The target is the Immunity 26/phosphotriesterase HocA family protein from Aliiroseovarius crassostreae, possibly a single domain of it.

Target sequence: MAKLRAKPGEVYEIPLSGGSFGYVKCLPYGEYAFLNYQSAQKLENVEVLKSAETLFRIWVMNYAFNKNSSWKRIGVLELNEDEKRGSDFFKQDQLSGRLTIYREAQDNPAGYEERPATLEECRGLERAAVWNPEHVEDRLSDYFSGIENKWVKSLALK

Starting nanobody, numbered sequentially along the chain: QVQLQESGGGLVQPGGSLRLSCAASGFTLDNFPMRWYRQAPGEEREFVAFISRNSDRINYADSVKGRFTISRDNGKNTLYLQMNSLKPEDTAVYFCVATNFLPEDSWGQGTQVTVSS

Predicted complex (target, then binder):
Amino acid sequence: MAKLRAKPGEVYEIPLSGGSFGYVKCLPYGEYAFLNYQSAQKLENVEVLKSAETLFRIWVMNYAFNKNSSWKRIGVLELNEDEKRGSDFFKQDQLSGRLTIYREAQDNPAGYEERPATLEECRGLERAAVWNPEHVEDRLSDYFSGIENKWVKSLALK
Amino acid sequence: QVQLQESGGGLVQPGGSLRLSCAASGFTLDNFPMRWYRQAPGEEREFVAFISRNSDRINYADSVKGRFTISRDNGKNTLYLQMNSLKPEDTAVYFCVATNFLPEDSWGQGTQVTVSS
Repeated sequence: MAKLRAKPGEVYEIPLSGGSFGYVKCLPYGEYAFLNYQSAQKLENVEVLKSAETLFRIWVMNYAFNKNSSWKRIGVLELNEDEKRGSDFFKQDQLSGRLTIYREAQDNPAGYEERPATLEECRGLERAAVWNPEHVEDRLSDYFSGIENKWVKSLALK
Repeated sequence: QVQLQESGGGLVQPGGSLRLSCAASGFTLDNFPMRWYRQAPGEEREFVAFISRNSDRINYADSVKGRFTISRDNGKNTLYLQMNSLKPEDTAVYFCVATNFLPEDSWGQGTQVTVSS
């Protein structure tokens, strides 16, 4: 069956609570870069997003990009070299607290890299998790409102 | 509740074939990278095969390349490992593994594959 999967470089517009819009650039390895750009109205041209900084890079459930989703493709942007590589994500065992860093890596024979890591190495990294798109909408809305997001807090290093 | 359940193991002669299945419940397979591992008695777990969340990247351990094929059927929420040209050194318990948030990795219980005359 054909699944409409967002392609690297594609940009999606995300309706946020309150009627504004956020934006995401699709990356390789099933990652998505959420952009530091909020608009009151739908954009007619993605070129304004070229200079937007990335807020966070995460995995999102594939249904966020189905044709019936409220997230709509609006264009394509080029990827830089950093965006072509997989991100480091941390994992933390719930019982032992043991930390590892995971990264999808096409050049590794196994297709990924995983190694023990320290707390300091994990600071600033996203937890290895696949986000619910509705929770991502909350995260973006909270960020643009200057509010701490409860999903980010729940996934933080412990 | 996330669960992975392997099946399809058994006893087979050298040169034979088996197809392992890994049924997932409580989550959708196509959202996660999936792996097969195996463990022979007295040995550490060994990587066998990897498939990316979108099935567009697939990698194998050198020892199984050309003989084993990983695939998934998202409609059945099931991961597969087709094992051809089996050798005695393929004898092991085979595990499917998902990288997800709960727990850090989700592992199945394993299915025994025995390759013997």

All structures and binding outcomes here are computed predictions, not measurements.

The first variant put threonine in place of Asp30, a CDR1 residue whose backbone hydrogen-bonded to the target's Asn62. The modelled interaction got much weaker, and the starting design remained the parent. No reliable pose emerged. A backbone bond could in principle survive a substitution, so the branched threonine may have disturbed the loop's shape.

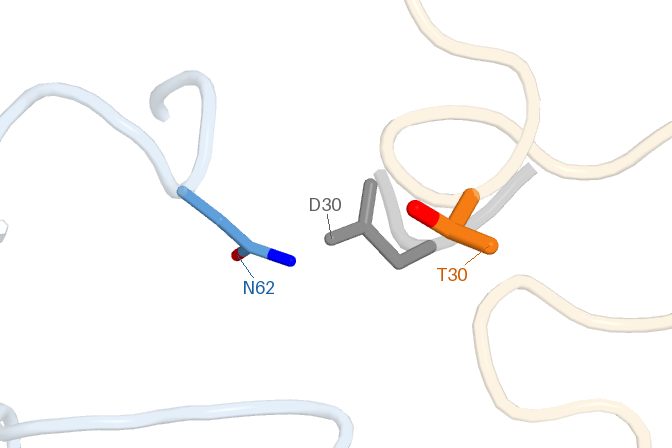
Threonine in place of Asp30 near Asn62, with the old side chain gray, the new one orange and target residues blue. In every panel, a dashed line is a polar contact in that particular model; the text counts only contacts that most of the models share.

Next came glycine in place of Asn31 and aspartate in place of Glu104. Asn31, in CDR1, lay against the target's Met61 and hydrogen-bonded to the Asn62 backbone, while Glu104, in CDR3, sat near the target's similarly charged Asp93. The pair was predicted to destabilize the complex and was dropped. The pose was uncertain. Glycine has no side chain to make Asn31's contacts, but neither mutation was isolated.

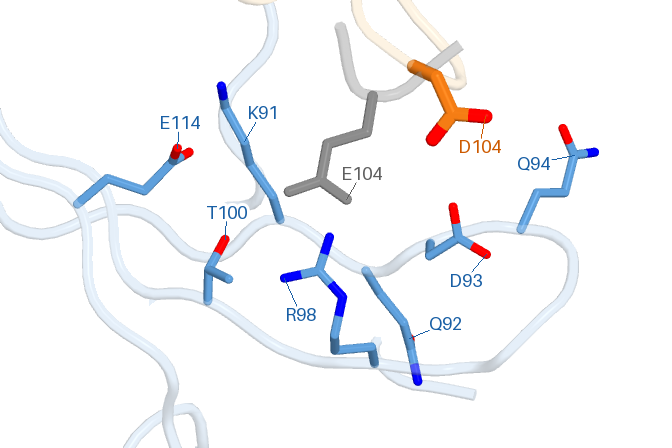
Aspartate in place of the binder's Glu104, among target residues including Lys91, Asp93 and Gln94.

Aspartate in place of Asn31 was then tried at that same site beside the target's Met61 and Asn62. The modelled interaction got stronger, making this the parent. Asp31 kept the old contacts and added a hydrogen bond to Asn62. Neighboring Asp30 gained a bond to Asn62 and a salt bridge to the target's Arg5, and the binder's Arg53 settled against Trp59. A short hydrogen-bond acceptor seemed to suit this spot, though no individual contact could be credited.

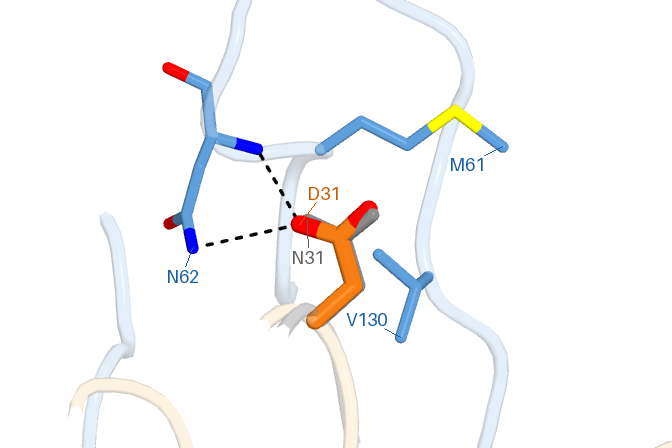
Aspartate in place of Asn31, with the target's Met61, Asn62 and Val130.

In CDR3, tryptophan in place of Glu104 was combined with tyrosine in place of Asp105. Glu104 had been near the target's Asp93, and Asp105 formed a salt bridge with the target's Lys91 while lying close to Glu114. This variant was predicted to destabilize the complex severely and was discarded. It could not be placed with confidence. Removing like-charge neighbors can help, but large rings probably fitted this charged patch poorly, and tyrosine could not replace the salt bridge.

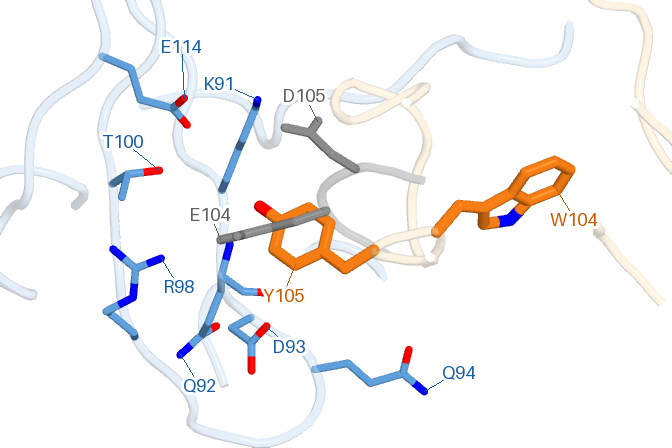
Tryptophan and tyrosine in place of the binder's Glu104 and Asp105, near the target's Lys91, Asp93 and Glu114.

Another variant carried tyrosine in place of Asp30 and aspartate in place of Pro33, both in CDR1. Asp30 had been bonded to the target's Arg5 and Asn62, whereas Pro33 only grazed the target's Tyr102 and Glu104. The modelled interaction weakened sharply, so the parent stayed. Tyr30 rested on Asn62 and kept the backbone bond, but lost the salt bridge and side-chain hydrogen bond. Asp33 brought a negative charge close to the target's Glu104, and Asp31 lost a bond to Asn62. Either mutation could have been responsible.

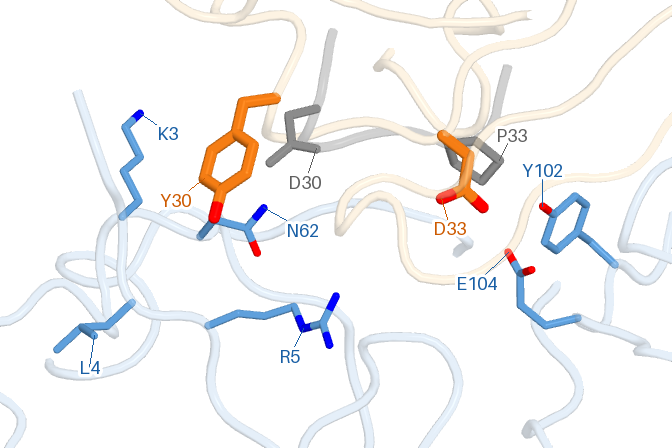
Tyrosine in place of Asp30 and aspartate in place of Pro33, with target residues including Arg5, Asn62, Tyr102 and Glu104.

Serine in place of Asp31 altered the residue that touched the target's Met61 and hydrogen-bonded to Asn62. Predicted stability was essentially unchanged, and aspartate was retained. Ser31 kept the Met61 contact and the bond to the Asn62 backbone. The additional Asn62 bonds from positions 30 and 31 disappeared, as did the Arg5 salt bridge, while the binder's Phe32 reached Met61. Those lost bonds were apparently replaceable, and a negative charge at 31 was not essential.

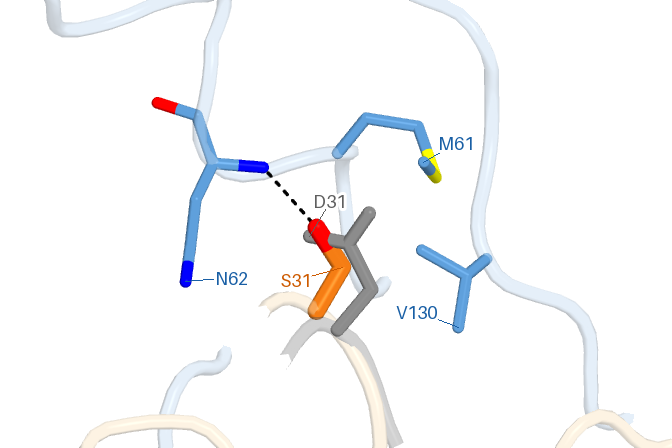
Serine in place of Asp31, beside the target's Met61, Asn62 and Val130.

Tyrosine in place of Phe32 added a hydroxyl to the CDR1 ring that leaned on the target's Val130. It was predicted to stabilize the complex, and this variant became the parent. Tyr32 made the same contact with no new hydrogen bond, so the contacts did not explain the gain. A partly exposed ring edge might simply have suited a polar group.

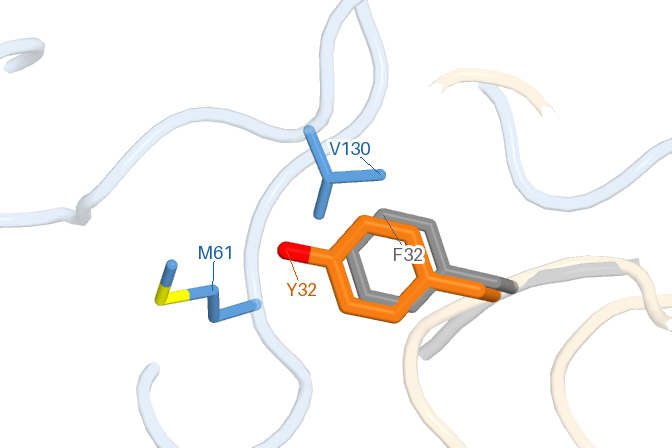
Tyrosine in place of the binder's Phe32, next to the target's Met61 and Val130.

Glutamine in place of Asp30 came together with tryptophan in place of Asn100. In this parent's model, Asp30 only brushed the target's Asn62, while Asn100 in CDR3 nestled among the target's Trp59, Tyr102 and Ala128. The modelled interaction got far weaker, and neither mutation was kept. There was no dependable pose. Tryptophan may have overfilled the space around Asn100, though the change at 30 could also have been costly.

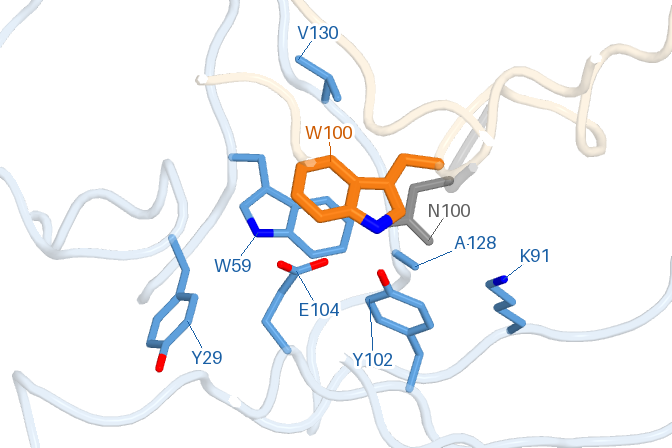
Tryptophan in place of Asn100, surrounded by target residues including Trp59, Lys91, Tyr102 and Ala128.

Methionine in place of Asp31 changed a side chain that touched the target's Met61 and Asn62 and hydrogen-bonded to the latter. A large destabilization was predicted, leaving the parent as it was. The model found no convincing arrangement. A greasy residue might look a good partner for Met61, but methionine is longer than aspartate or serine and probably could not supply their bond to the Asn62 backbone.

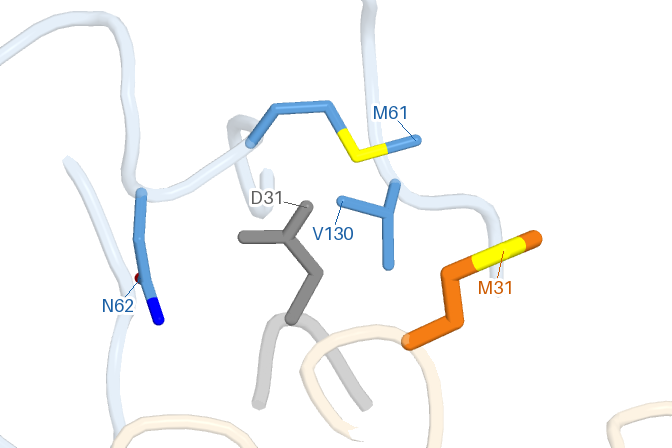
Methionine in place of Asp31, with the target's Met61, Asn62 and Val130.

Leucine in place of Asp31 was paired with tryptophan in place of Tyr32, changing the binder's contacts with the target's Met61, Asn62 and Val130. The modelled interaction was again much weaker, and the variant was set aside. Its pose was unresolved. Leucine, like methionine, lacks a strong hydrogen-bonding group, which could have been enough to explain the result. Tryptophan's own effect remained unknown.

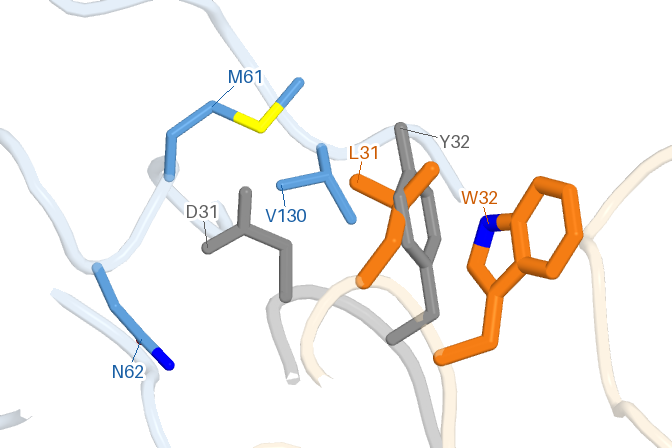
Leucine in place of Asp31 and tryptophan in place of Tyr32, near the target's Met61, Asn62 and Val130.

Glutamate in place of Asp30 lengthened an acidic residue that was in only light contact with the target's Asn62. This was predicted to destabilize the complex, so aspartate stayed. Glu30 did form a salt bridge with the target's Arg5. Elsewhere, the binder's Phe50 gained contact with Ala110 and its Phe47 lost contact with Tyr112. Taken with the threonine result, this suggested that aspartate's particular geometry mattered, and that an added salt bridge did not guarantee a gain.

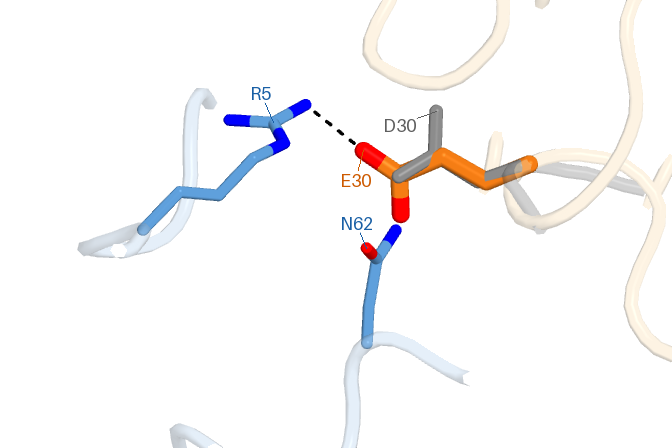
Glutamate in place of Asp30, with the target's Arg5 and Asn62.

Arginine in place of Pro33 introduced a long, positive side chain where proline had just skimmed the target's Tyr102 and Glu104. The modelled interaction got dramatically weaker, and the mutation was dropped. No trustworthy pose was obtained. Although the target's Glu104 offered an opposite charge, there was probably too little room for arginine.

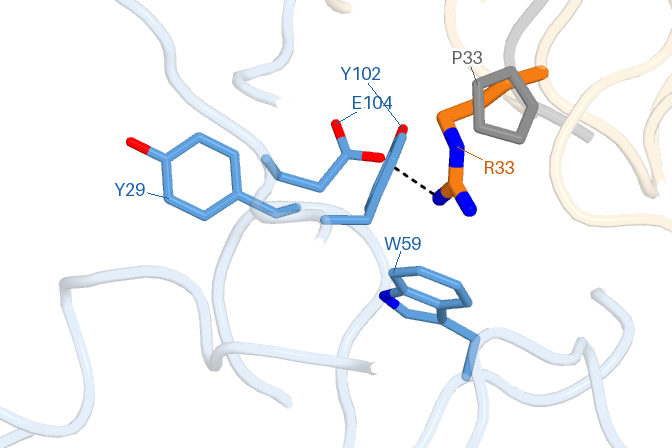
Arginine in place of Pro33, with the target's Tyr29, Trp59, Tyr102 and Glu104.

The next variant had asparagine in place of Asp31 and glycine in place of Ser52. Asp31 engaged the target's Met61 and Asn62, and Ser52 in CDR2 made glancing contact with the target's Glu104. The combination was predicted to destabilize the complex and was not carried forward. Asn31 retained the hydrogen bonds, Gly52 made no lasting contact, and the binder's Arg35 lost its salt bridge to Glu114. Asparagine had already been less favorable than aspartate at 31, so glycine was not necessarily the cause.

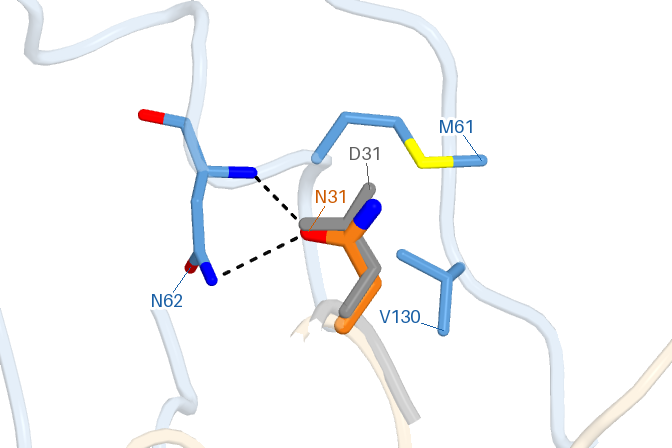
Asparagine in place of Asp31, beside the target's Met61, Asn62 and Val130.

Glycine in place of Asn54 was tested along with glycine in place of Asp105. Asn54, in CDR2, lay along the target's Arg5 and hydrogen-bonded to Asn62, while Asp105 paired with the target's Lys91. The modelled interaction got weaker, and the parent was retained. The pose shifted, leaving Gly54 faintly touching the target's Ala2 to Leu4 and Gly105 without a persistent partner. The binder's Arg35 switched its salt bridge from the target's Glu114 to the target's Glu104. The removed side chains had plausibly helped hold the nanobody's orientation.

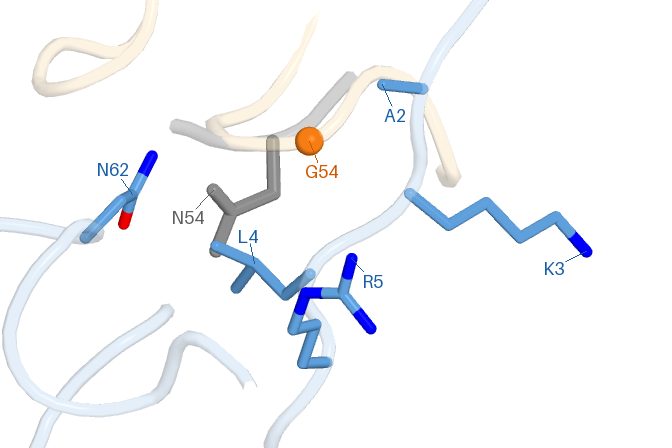
Glycine in place of Asn54, near the target's Ala2, Lys3, Leu4, Arg5 and Asn62.

Aspartate in place of Arg35 and lysine in place of Arg57 followed. Arg35, in CDR1, rested on and hydrogen-bonded to the target's Tyr112 and paired with Glu114, though it was also near Lys91. Arg57, in CDR2, lay against the target's Tyr29, formed a salt bridge with its Glu104 and bonded to the Gly111 backbone. The pair was predicted to destabilize the complex greatly and was discarded. The pose was uncertain. Aspartate would likely repel Glu114, and lysine lacks arginine's flat, multiply bonding tip, but their effects were not separated.

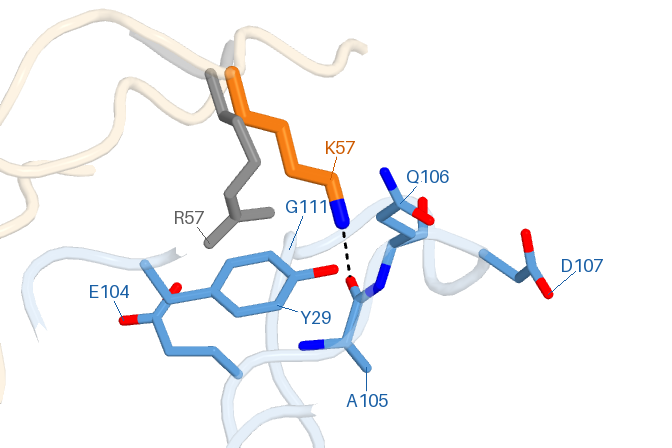
Lysine in place of Arg57, among target residues including Tyr29, Glu104 and Gly111.

Alanine in place of Pro33 was combined with aspartate in place of the binder's Glu104. Proline had lightly touched the target's Tyr102 and Glu104, and the binder's glutamate sat near the target's Asp93. The modelled interaction got stronger, and this became the parent. Both new residues kept much the same contacts, while the binder's Asn54 gained a backbone hydrogen bond to Arg5. Alanine may have relaxed CDR1 without adding bulk or charge, but neither mutation could be credited alone. Aspartate at 104 had also appeared in the unfavorable Gly31 variant, a reminder that a pair's result need not apply to each member.

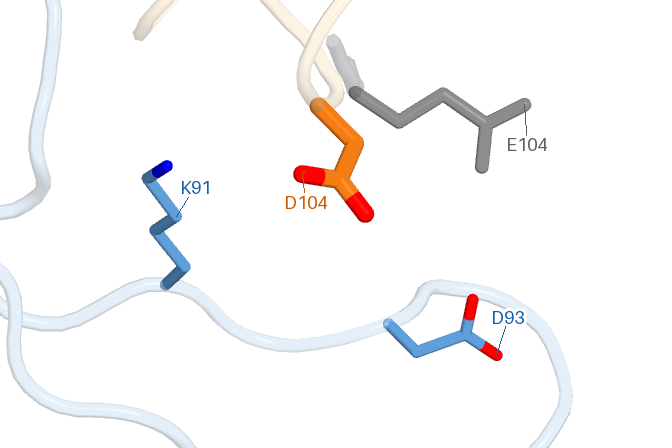
Aspartate in place of the binder's Glu104, with the target's Lys91 and Asp93.

Phenylalanine in place of Leu102 enlarged a CDR3 residue that sat against the target's Ala129 and Leu155. Predicted stability stayed about level, and leucine was kept. Phe102 still touched Leu155 but exchanged Ala129 for Arg127, and the binder's Asn100 lost a hydrogen bond to Lys91. The site seemed to accommodate a ring without rewarding it.

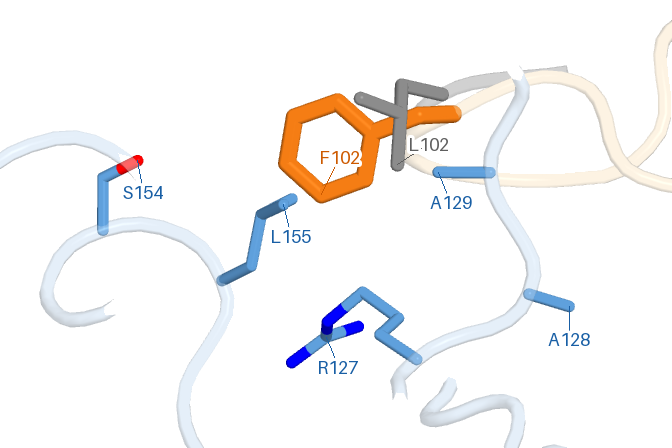
Phenylalanine in place of Leu102, near target residues including Arg127, Ala129 and Leu155.

Valine in place of Thr99 was tried with valine in place of Leu102. In CDR3, Thr99 contacted the target's Tyr102, and Leu102 contacted its Ala129 and Leu155. The variant was predicted to destabilize the complex, so the parent stood. Both valines kept those partners, although the binder's Phe47 lost contact with Tyr112. The shorter side chain at 102 may have fitted less snugly, or the hydroxyl at 99 may have mattered, and the contacts did not settle which.

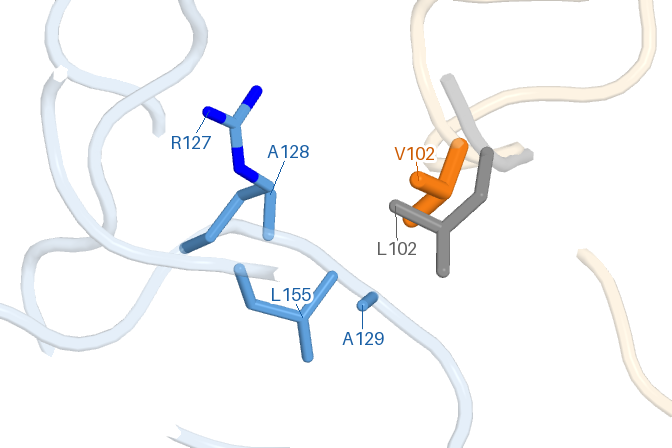
Valine in place of Leu102, with the target's Arg127, Ala128, Ala129 and Leu155.

The best design overall carried Asp31, Tyr32, Ala33 and Asp104. Its modelled interaction was far stronger than that of the starting nanobody, and its interface was predicted with confidence.

Final sequence: QVQLQESGGGLVQPGGSLRLSCAASGFTLDDYAMRWYRQAPGEEREFVAFISRNSDRINYADSVKGRFTISRDNGKNTLYLQMNSLKPEDTAVYFCVATNFLPDDSWGQGTQVTVSS

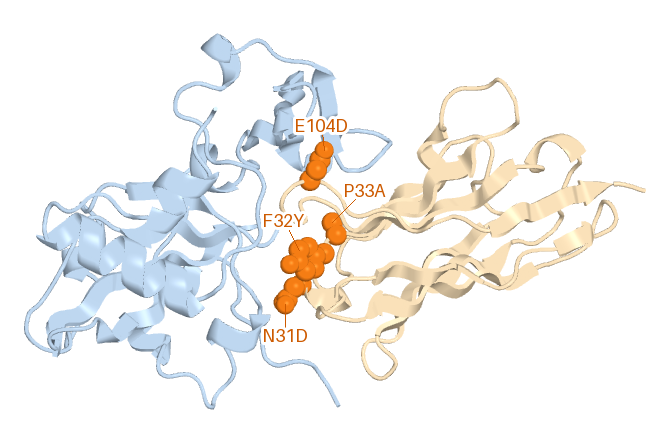
The final complex, with the target pale blue, the binder pale orange and the side chains that differ from the start as orange spheres.

For this target, the predictions favored a closely fitted CDR1: aspartate at 30, a small polar aspartate or serine at 31 bonding to the target's Asn62 backbone, tyrosine at 32 against Val130, and a small, neutral residue at 33. Alanine at 33 was supported only together with aspartate at 104.

Elsewhere, the models favored keeping the binder's Arg35 and Arg57 opposite the target's Glu114 and Glu104, Asp105 opposite Lys91, Asn54 beside Arg5 and Asn62, and a compact Asn100 by Trp59, although these were only changed in pairs. Position 102 accepted leucine or phenylalanine against the target's Leu155. The binder's Tyr37, Phe47, Phe50 and Asn59 covered the target's Pro109 to Tyr112, and Arg53 bonded to the backbone of its Gly30 and Val60, but none of these was varied.

The predictions argued against replacing Asp30, even with glutamate, against hydrophobic residues at 31, and against arginine at 33. Variants with an acid at 33 or 35, large rings at 100, 104 or 105, or glycine in place of a polar contact also fared poorly, though always alongside a second mutation. The predicted gains came from modest changes that preserved the existing fit.